Substitutions in a minibinder against a SnoaL-like protein

The starting design was an 88-residue minibinder that lay with its four-stranded sheet and adjoining loops against a SnoaL-like domain-containing protein from unclassified Candidatus Saccharibacteria. Every structure and outcome described here was computed, and none was measured.

Target sequence, possibly a single domain of the protein: MSSNGKFDIKNLKRAWESGDVSQLMANYAEGFKQTEMDASTPPSNPRLRTRQQFADVVESGLARGAKMTLSNLVPGQKQAAYGFSCLMPSGVKMVGNTILELKNGKIIKDTTVQVLDK

Starting binder sequence: MEESEKYEIVSADAYGPLDNGLLYLTVIARRKADGDSVFMDAETDKDGKVRKVYHVIYKSDNKRRDLNKELGGKTLAEVLDSLDELLA

This is the structural model for those sequences.
């Protein structure tokens, strides 16, 4: 994390875009949970991931050549947010927004809503 | 509905729908014989049948194997168990 313990969303953006899974996951607390929703996983039945499940999916995506770009960064210390696009080598793109809950300078919760674009 | 004979499915996340009405499937599986991980991009229908496999990557060599092959309604377990034949 940062040297003063504060959450830095620009560091998160750099980590996502560099593809360094270990450096990225350093931003995420041990009890981290993700809630991910799209048309196939609506709020009544969302995709839920533990920290390890999230790390596995991120590692897989980067290995498959997925390219993440973060934009519209909204900084904060209790919450933060960003928009993203993720381009797969298949040509499929995911576009969405994520709201982060923070505690002690680390991400404890990710709520993501996304759509697919071909 | 059967478990794969050769692989443990770690993650099978479907996203979408795509404009053709199918779902985009991302798969992490672990080969039981040696513990190698396979990463796959595919398309499924709403019943979970795999209709297309885009590519497969084994973690051990990080080499993308493009398949781009349409399939006639196989389960994910069936696809995984036949990967050697599909990639031949």
């Amino acid at each position: 994390m940062s040297s003063n313990g504060k959450f830095d969303i620009k560091n998160l953006k750099r980590a996502w875009e560099s593809g360094d899974v270990s450096q990225l996951m350093a931003n995420y607390a041990e009890g981290f949970k993700q809630t991910e929703m799209d048309a196939s996983t609506p709020p009544s039945n969302p995709r839920l991931r533990t920290r390890q499940q999230f790390a596995d999916v991120v590692e897989s995506g980067l290995a498959r050549g997925a390219k993440m770009t973060l934009s519209n960064l909204v900084p904060g210390q209790k919450q933060a947010a960003y928009g993203f696009s993720c381009l797969m080598p298949s040509g499929v793109k995911m576009v969405g927004n994520t709201i982060l809950e923070l505690k002690n300078g680390k991400i404890i919760k990710d709520t993501t809503v996304q759509v697919l674009d071909k | 509905m059967e478990e794969s004979e050769k692989y443990e499915i770690v993650s099978a996340d479907a996203y979408g729908p795509l404009d053709n009405g199918l779902l985009y499937l991302t798969v992490i599986a672990r080969r039981k014989a040696d513990g190698d991980s396979v990463f796959m991009d595919a398309e499924t229908d709403k019943d979970g049948k795999v209709r297309k496999v885009y590519h497969v990557i084994y973690k051990s060599d990080n080499k993308r194997r493009d398949l781009n092959k349409e399939l006639g309604g196989k389960t994910l377990a069936e696809v995984l168990d036949s990967l050697d034949e599909l990639l031949a």

The binder's first strand ran beside a target loop, with the backbone of A14 and G16 hydrogen bonded to target S40. On that strand, D13 formed salt bridges with target R47 and R49, while Y15 lay against target R47, M94 and L116. Binder L18 and Y24 covered a largely nonpolar patch made up of target M88, V92 and L116, and binder D19 paired with target K118.

The rest of the sheet faced a target helix. Binder I28 rested on its D56, V57 and S60, and binder T26, F39, D41 and I57 surrounded its R64. Binder K59 formed a salt bridge with target E59. Each mutant was made from, and compared with, the best design up to that point, called the template.

The first mutant combined Y24F, T26E and L86I and was favored by the calculation. On the second strand, Y24 had touched target M88, S90 and V92 and hydrogen bonded to S90. Phenylalanine gave up the S90 contact and settled against M88, V92 and M94, a surface suited to a ring with no hydroxyl. T26 had only rested against target R64, whereas glutamate also formed a salt bridge with it. Position 86, in the binder's helix, had no lasting contact with the target in either form. Elsewhere, binder Y15 gained a hydrogen bond to target E36, and binder L18 lost contact with target L116. Both interface substitutions made chemical sense, but their shares of the gain could not be separated. All three were carried forward in the new template.

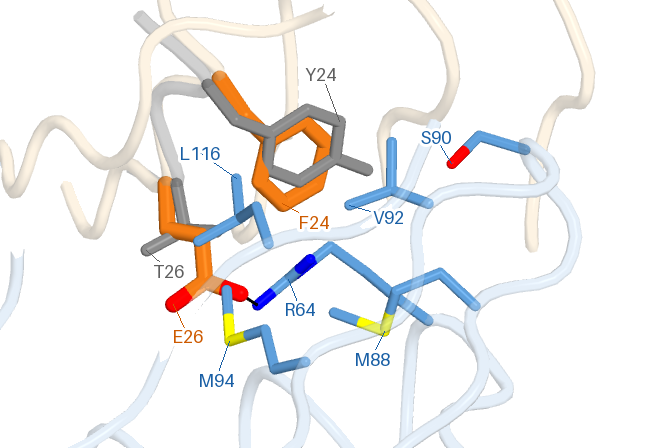
Y24F and T26E near target R64, M88, S90, V92 and M94, with old side chains in gray, new ones in orange and target residues in blue. Here and below, any dashes link polar atoms that lie close in one sampled model; the text goes by what most predictions agree on, which may be fewer bonds.

R64K, in a loop of the binder, was predicted to be harmless but brought no gain. The binder's arginine had hydrogen bonded to the backbone of the target's own R64 and touched both that residue and target P89. Lysine kept only the contact with target R64, which suggested that the hydrogen bond and the proline contact were dispensable. The template kept its arginine.

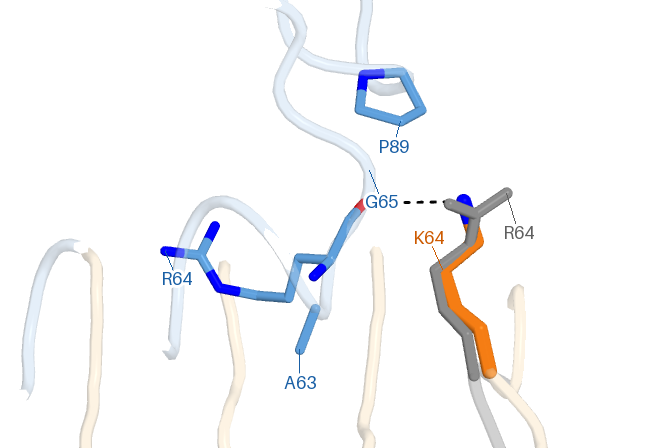
Binder R64K beside target A63, R64, G65 and P89.

A mutant carrying D13Y, E26D and Y54F was disfavored by the calculation. Tyrosine at 13 spread across target R47, R49 and V57 but could not keep the aspartate's salt bridge to R49. Aspartate at 26 still paired with target R64, although the shorter side chain no longer lay against it. On the fourth strand, phenylalanine at 54 stayed on target S90 and lost the tyrosine's hydrogen bond to target K118. Each substitution removed something, so the setback could not be assigned to any one of them, and none was kept.

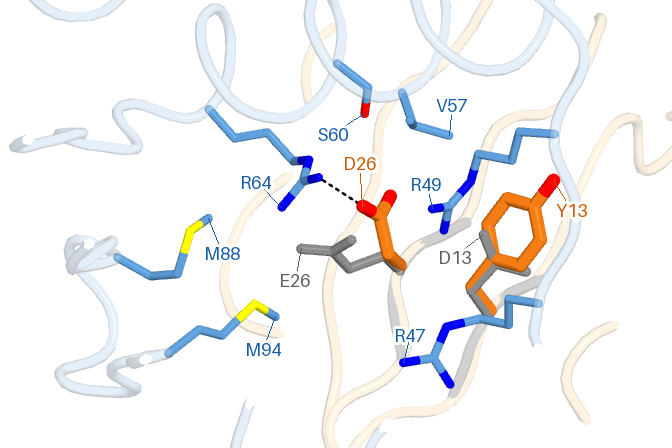
D13Y and E26D with target R47, R49, V57 and R64.

Together, E43Y, I57W and K59E were predicted to destabilize the complex severely. In the template, binder E43 had paired with target K118, I57 had fitted against target A63 and R64, and K59 had paired with target E59. The mutant could not be placed on the target reliably, so its contacts were unknown. Removing the charge pairs while adding a bulky ring beside the helix offered several possible causes. The template was unchanged.

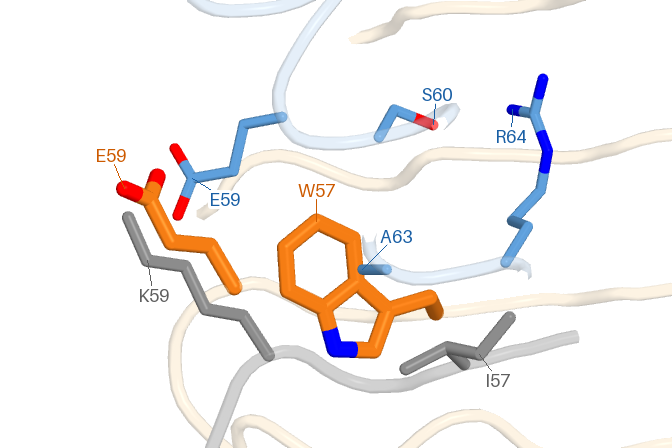
I57W and K59E near target E59, S60, A63 and R64.

K59E on its own was strongly disfavored. The lysine's salt bridge to target E59 disappeared, and the glutamate found no steady partner. Farther away, binder Y15 lost its contacts with target E36, and binder D19 its backbone hydrogen bond to target K118. The likely explanation was that an attraction had been replaced by a repulsion between acidic side chains. This substitution was rejected, and it could have been enough to account for the preceding result.

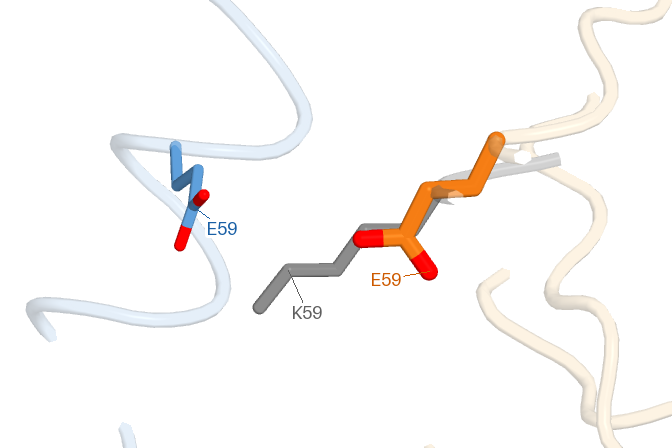
Binder K59E and target E59.

M40K, on the third strand, was predicted to be highly damaging. The methionine had only grazed target R64, and the lysine mutant gave no dependable binding arrangement, so the contacts did not explain the size of the effect. Because side chains alternate sides along a strand, M40 probably pointed away from the face bearing F39 and D41, and a charge there may have disturbed the binder's own core. Methionine was retained.

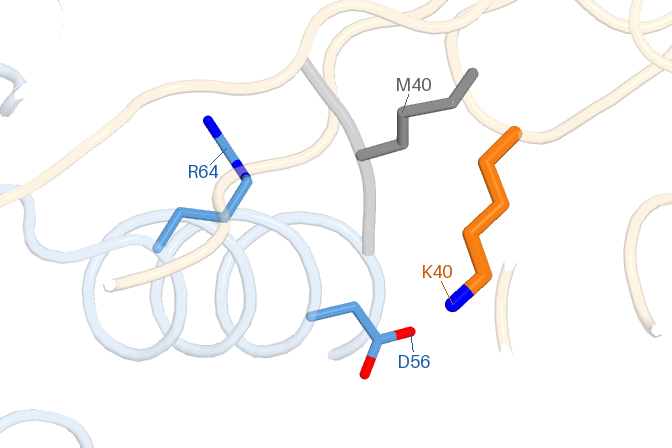
M40K laid onto the template's pose, with target D56 and R64.

The calculation favored Y15K. The tyrosine had hydrogen bonded to target E36 and R49 and lain against E36, R47, M94 and L116. Lysine formed a salt bridge with E36 and kept the contacts with R47 and L116, though it brought a positive charge close to R49. Binder G16 gained backbone hydrogen bonds with target A39 and S40, and binder L18 regained target L116. In exchange, binder D19 left target K118 and binder F24 left target M94. The new charge pair and closer backbone pairing apparently outweighed these costs, and this mutant became the template.

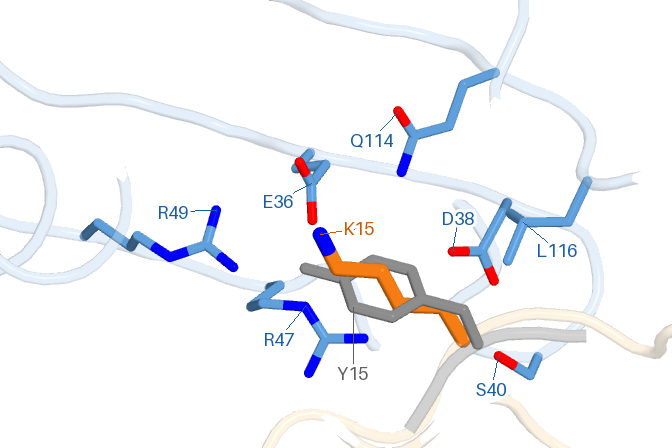
Y15K among target E36, D38, S40, R47, R49 and L116.

E26K was predicted to be very harmful. Glutamate had lain along target R64 and paired with its charge, while lysine touched target M88 instead. The neighbors suffered too, as binder F39 lost contact with target E59 and A63, and binder D41 no longer packed against target R64. New contacts from binder K15 and F24 to target M94 did not compensate. A positive charge beside the arginine probably loosened the fit along the helix, and E26 stayed.

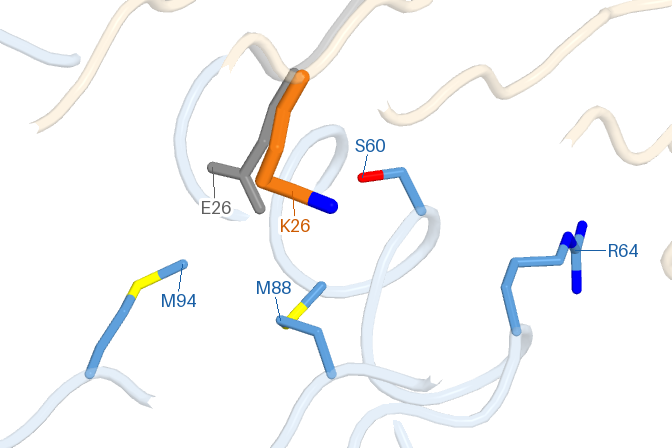
E26K with target S60, R64, M88 and M94.

F39Y, on the third strand, was predicted to be tolerated, leaving the design about level with the template. Both rings covered target E59, S60, A63 and R64, and the tyrosine added a hydrogen bond to E59. Binder H55 gained a contact with target R64, while binder L18 lost one with target V92. An exposed hydrogen bond competes with water, which may be why it added so little. The substitution was not adopted.

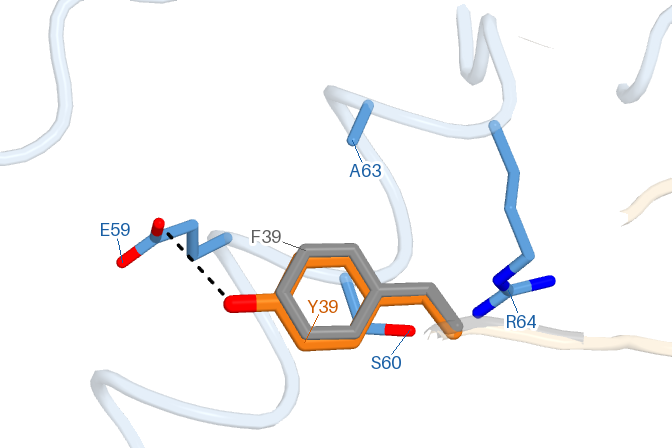
F39Y against target E59, S60, A63 and R64.

The combination of E26F, I57E and K59R was heavily disfavored. No reliable pose emerged for comparison with the old contacts. Phenylalanine removed the acid that had paired with target R64, and glutamate put a charge where isoleucine had met target A63 and R64. Arginine at 59 preserved the positive charge that had faced target E59 and was the mildest change chemically, but none of the three was tested alone. All were discarded.

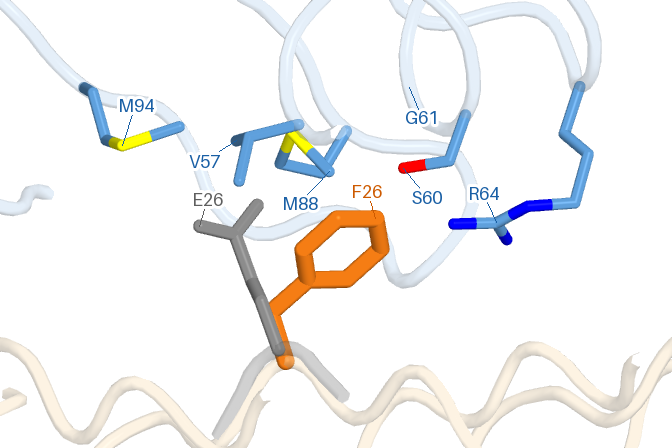
E26F near target V57, S60, R64, M88 and M94.

A77E was predicted to be neutral. Neither alanine nor glutamate at this position in the binder's helix made steady contact with the target, consistent with a site outside the interface that could accept a charge. The template stayed as it was.

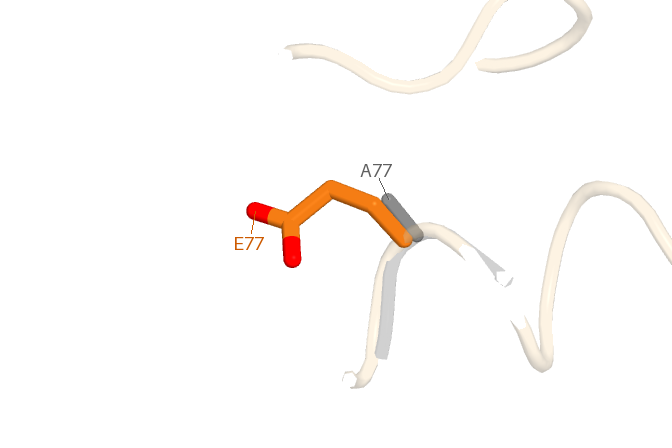
A77E, with no target residue near enough to be drawn.

I57V, on the fourth strand, was predicted to stabilize the complex. Valine touched target A63 and R64 just as isoleucine had. Nearby, binder H55 gained a contact with target R64, and binder K52 no longer sat close to the like charge of target K118. The contacts at 57 itself did not explain the gain, but a slightly smaller branched side chain, well suited to a strand, may have let the sheet seat more comfortably. The valine mutant became the template.

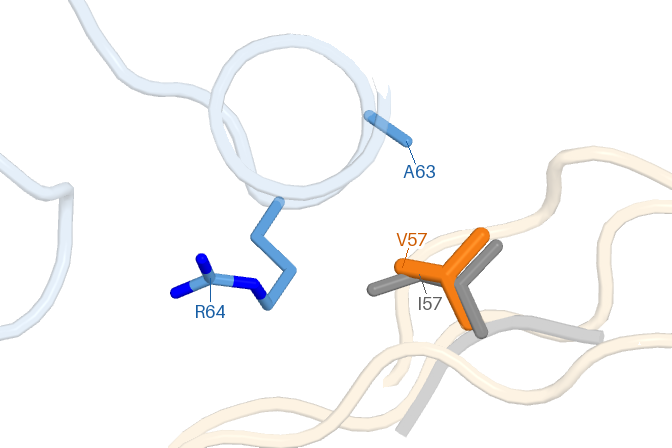
I57V beside target A63 and R64.

E26Q was predicted to destabilize the complex greatly. Glutamine, nearly the same shape as glutamate but uncharged, lost the salt bridge and only brushed target R64, M88 and M94. Binder F39 also lost contact with target E59, and binder H55 with target S90. Together with the lysine result, this implied that the negative charge mattered in this template, even though the starting design had managed with threonine. Glutamate was kept.

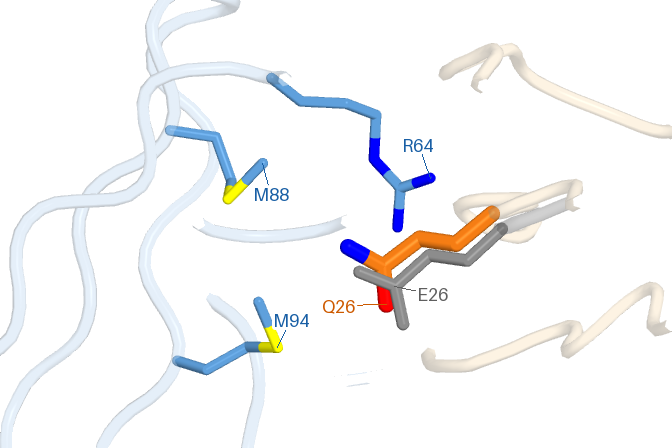
E26Q with target R64, M88 and M94.

The calculation was indifferent to S11A. The serine, on the first strand, had made only glancing contact with target V57, and alanine made no lasting contact at all. The hydroxyl evidently contributed little, and the template was left unchanged.

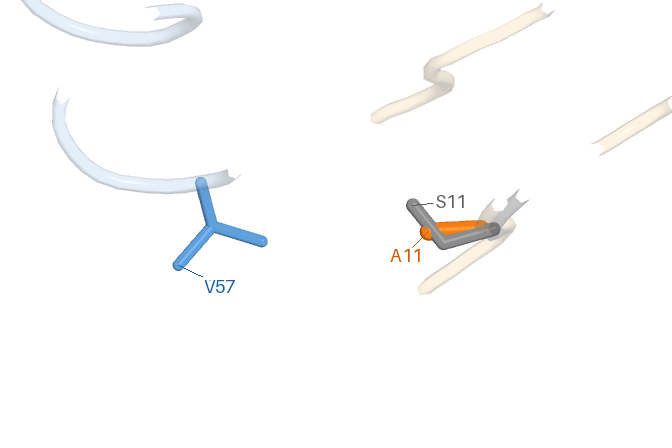
S11A near target V57.

F39D was predicted to be harmful. Aspartate hydrogen bonded to target S60 and still touched S60 and R64, but it lost the ring's contacts with target E59 and A63. Binder K59 also lost its salt bridge to target E59, and binder H55 its contact with target R64. A short acid probably covered too little of the helix and sat poorly near the target's glutamate. Phenylalanine remained.

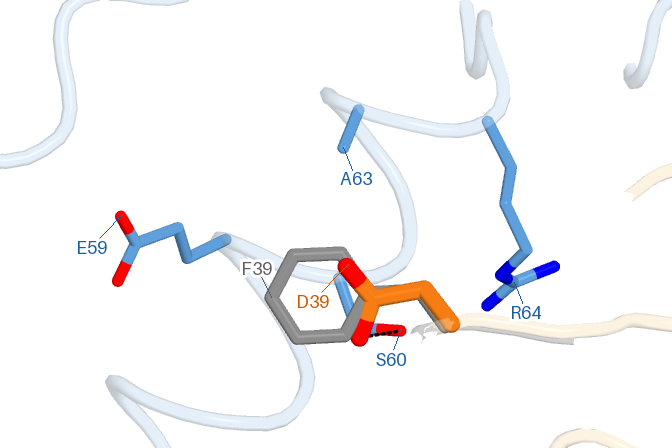
F39D with target E59, S60, A63 and R64.

D13E was predicted to be tolerated, with no clear benefit. Glutamate preserved the aspartate's salt bridges to target R47 and R49, but its extra length brought it near the like charge of target E36. Either acid seemed able to serve these arginines, and the template kept aspartate.

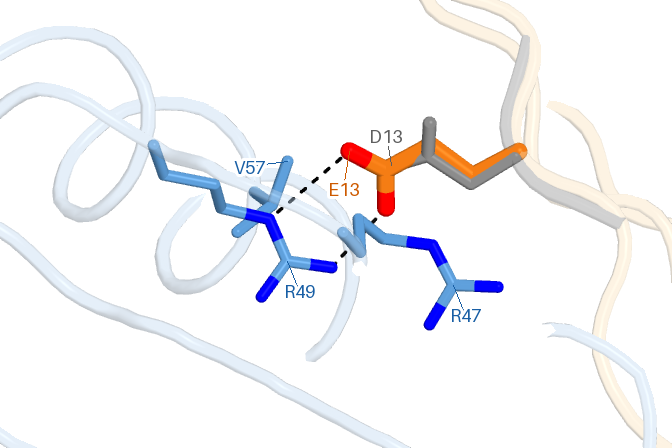
D13E with target R47, R49 and V57.

F39Y, now made in the template containing V57, was predicted to be harmless and no more. Tyrosine again matched the phenylalanine's contacts with target E59, S60, A63 and R64 and added a hydrogen bond to E59, while binder R64 picked up a contact with target G65. The ring appeared to matter more than the hydroxyl, and the substitution was not carried forward.

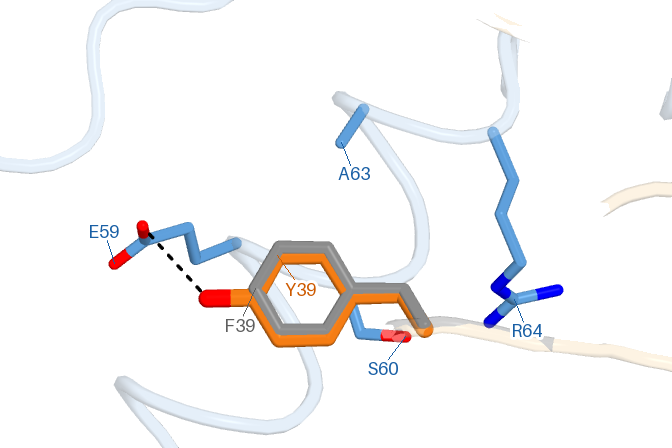
F39Y in the V57 template, beside target E59, S60, A63 and R64.

The best design overall was the template produced by I57V, which differed from the start by Y15K, Y24F, T26E, I57V and L86I. The calculation favored it over the starting design by a wide margin and modelled its interface with confidence.

Final binder sequence: MEESEKYEIVSADAKGPLDNGLLFLEVIARRKADGDSVFMDAETDKDGKVRKVYHVVYKSDNKRRDLNKELGGKTLAEVLDSLDEILA

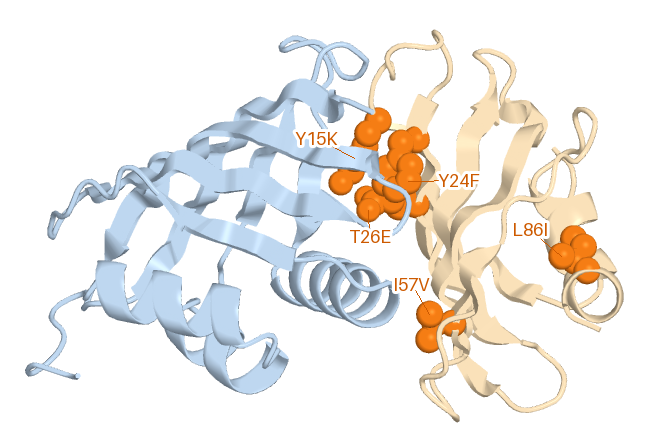
The final complex, with the target in pale blue, the binder in pale orange and the side chains that differ from the start as orange spheres.

Against this target, the predictions favored a binder that matched the charges along the helix and covered its surface. Target R64 was best served by glutamate at binder position 26, alongside D41, and target E59 by lysine at binder position 59. An aromatic ring at 39, either phenylalanine or tyrosine, and a compact valine at 57 completed that side. At the other side, the predictions favored an acid at 13 for target R47 and R49, lysine at 15 for target E36, and backbone pairing from binder A14 and G16 to the target loop at A39 and S40. Nonpolar L18 and F24 covered the patch of target M88, V92 and L116, although neither was tested alone. The changes to avoid, according to the predictions, were neutralizing or reversing the charge at 26, placing an acid at 59 or 39, and putting lysine in place of M40. The substitutions tried at binder positions 11, 64 and 77 made little difference.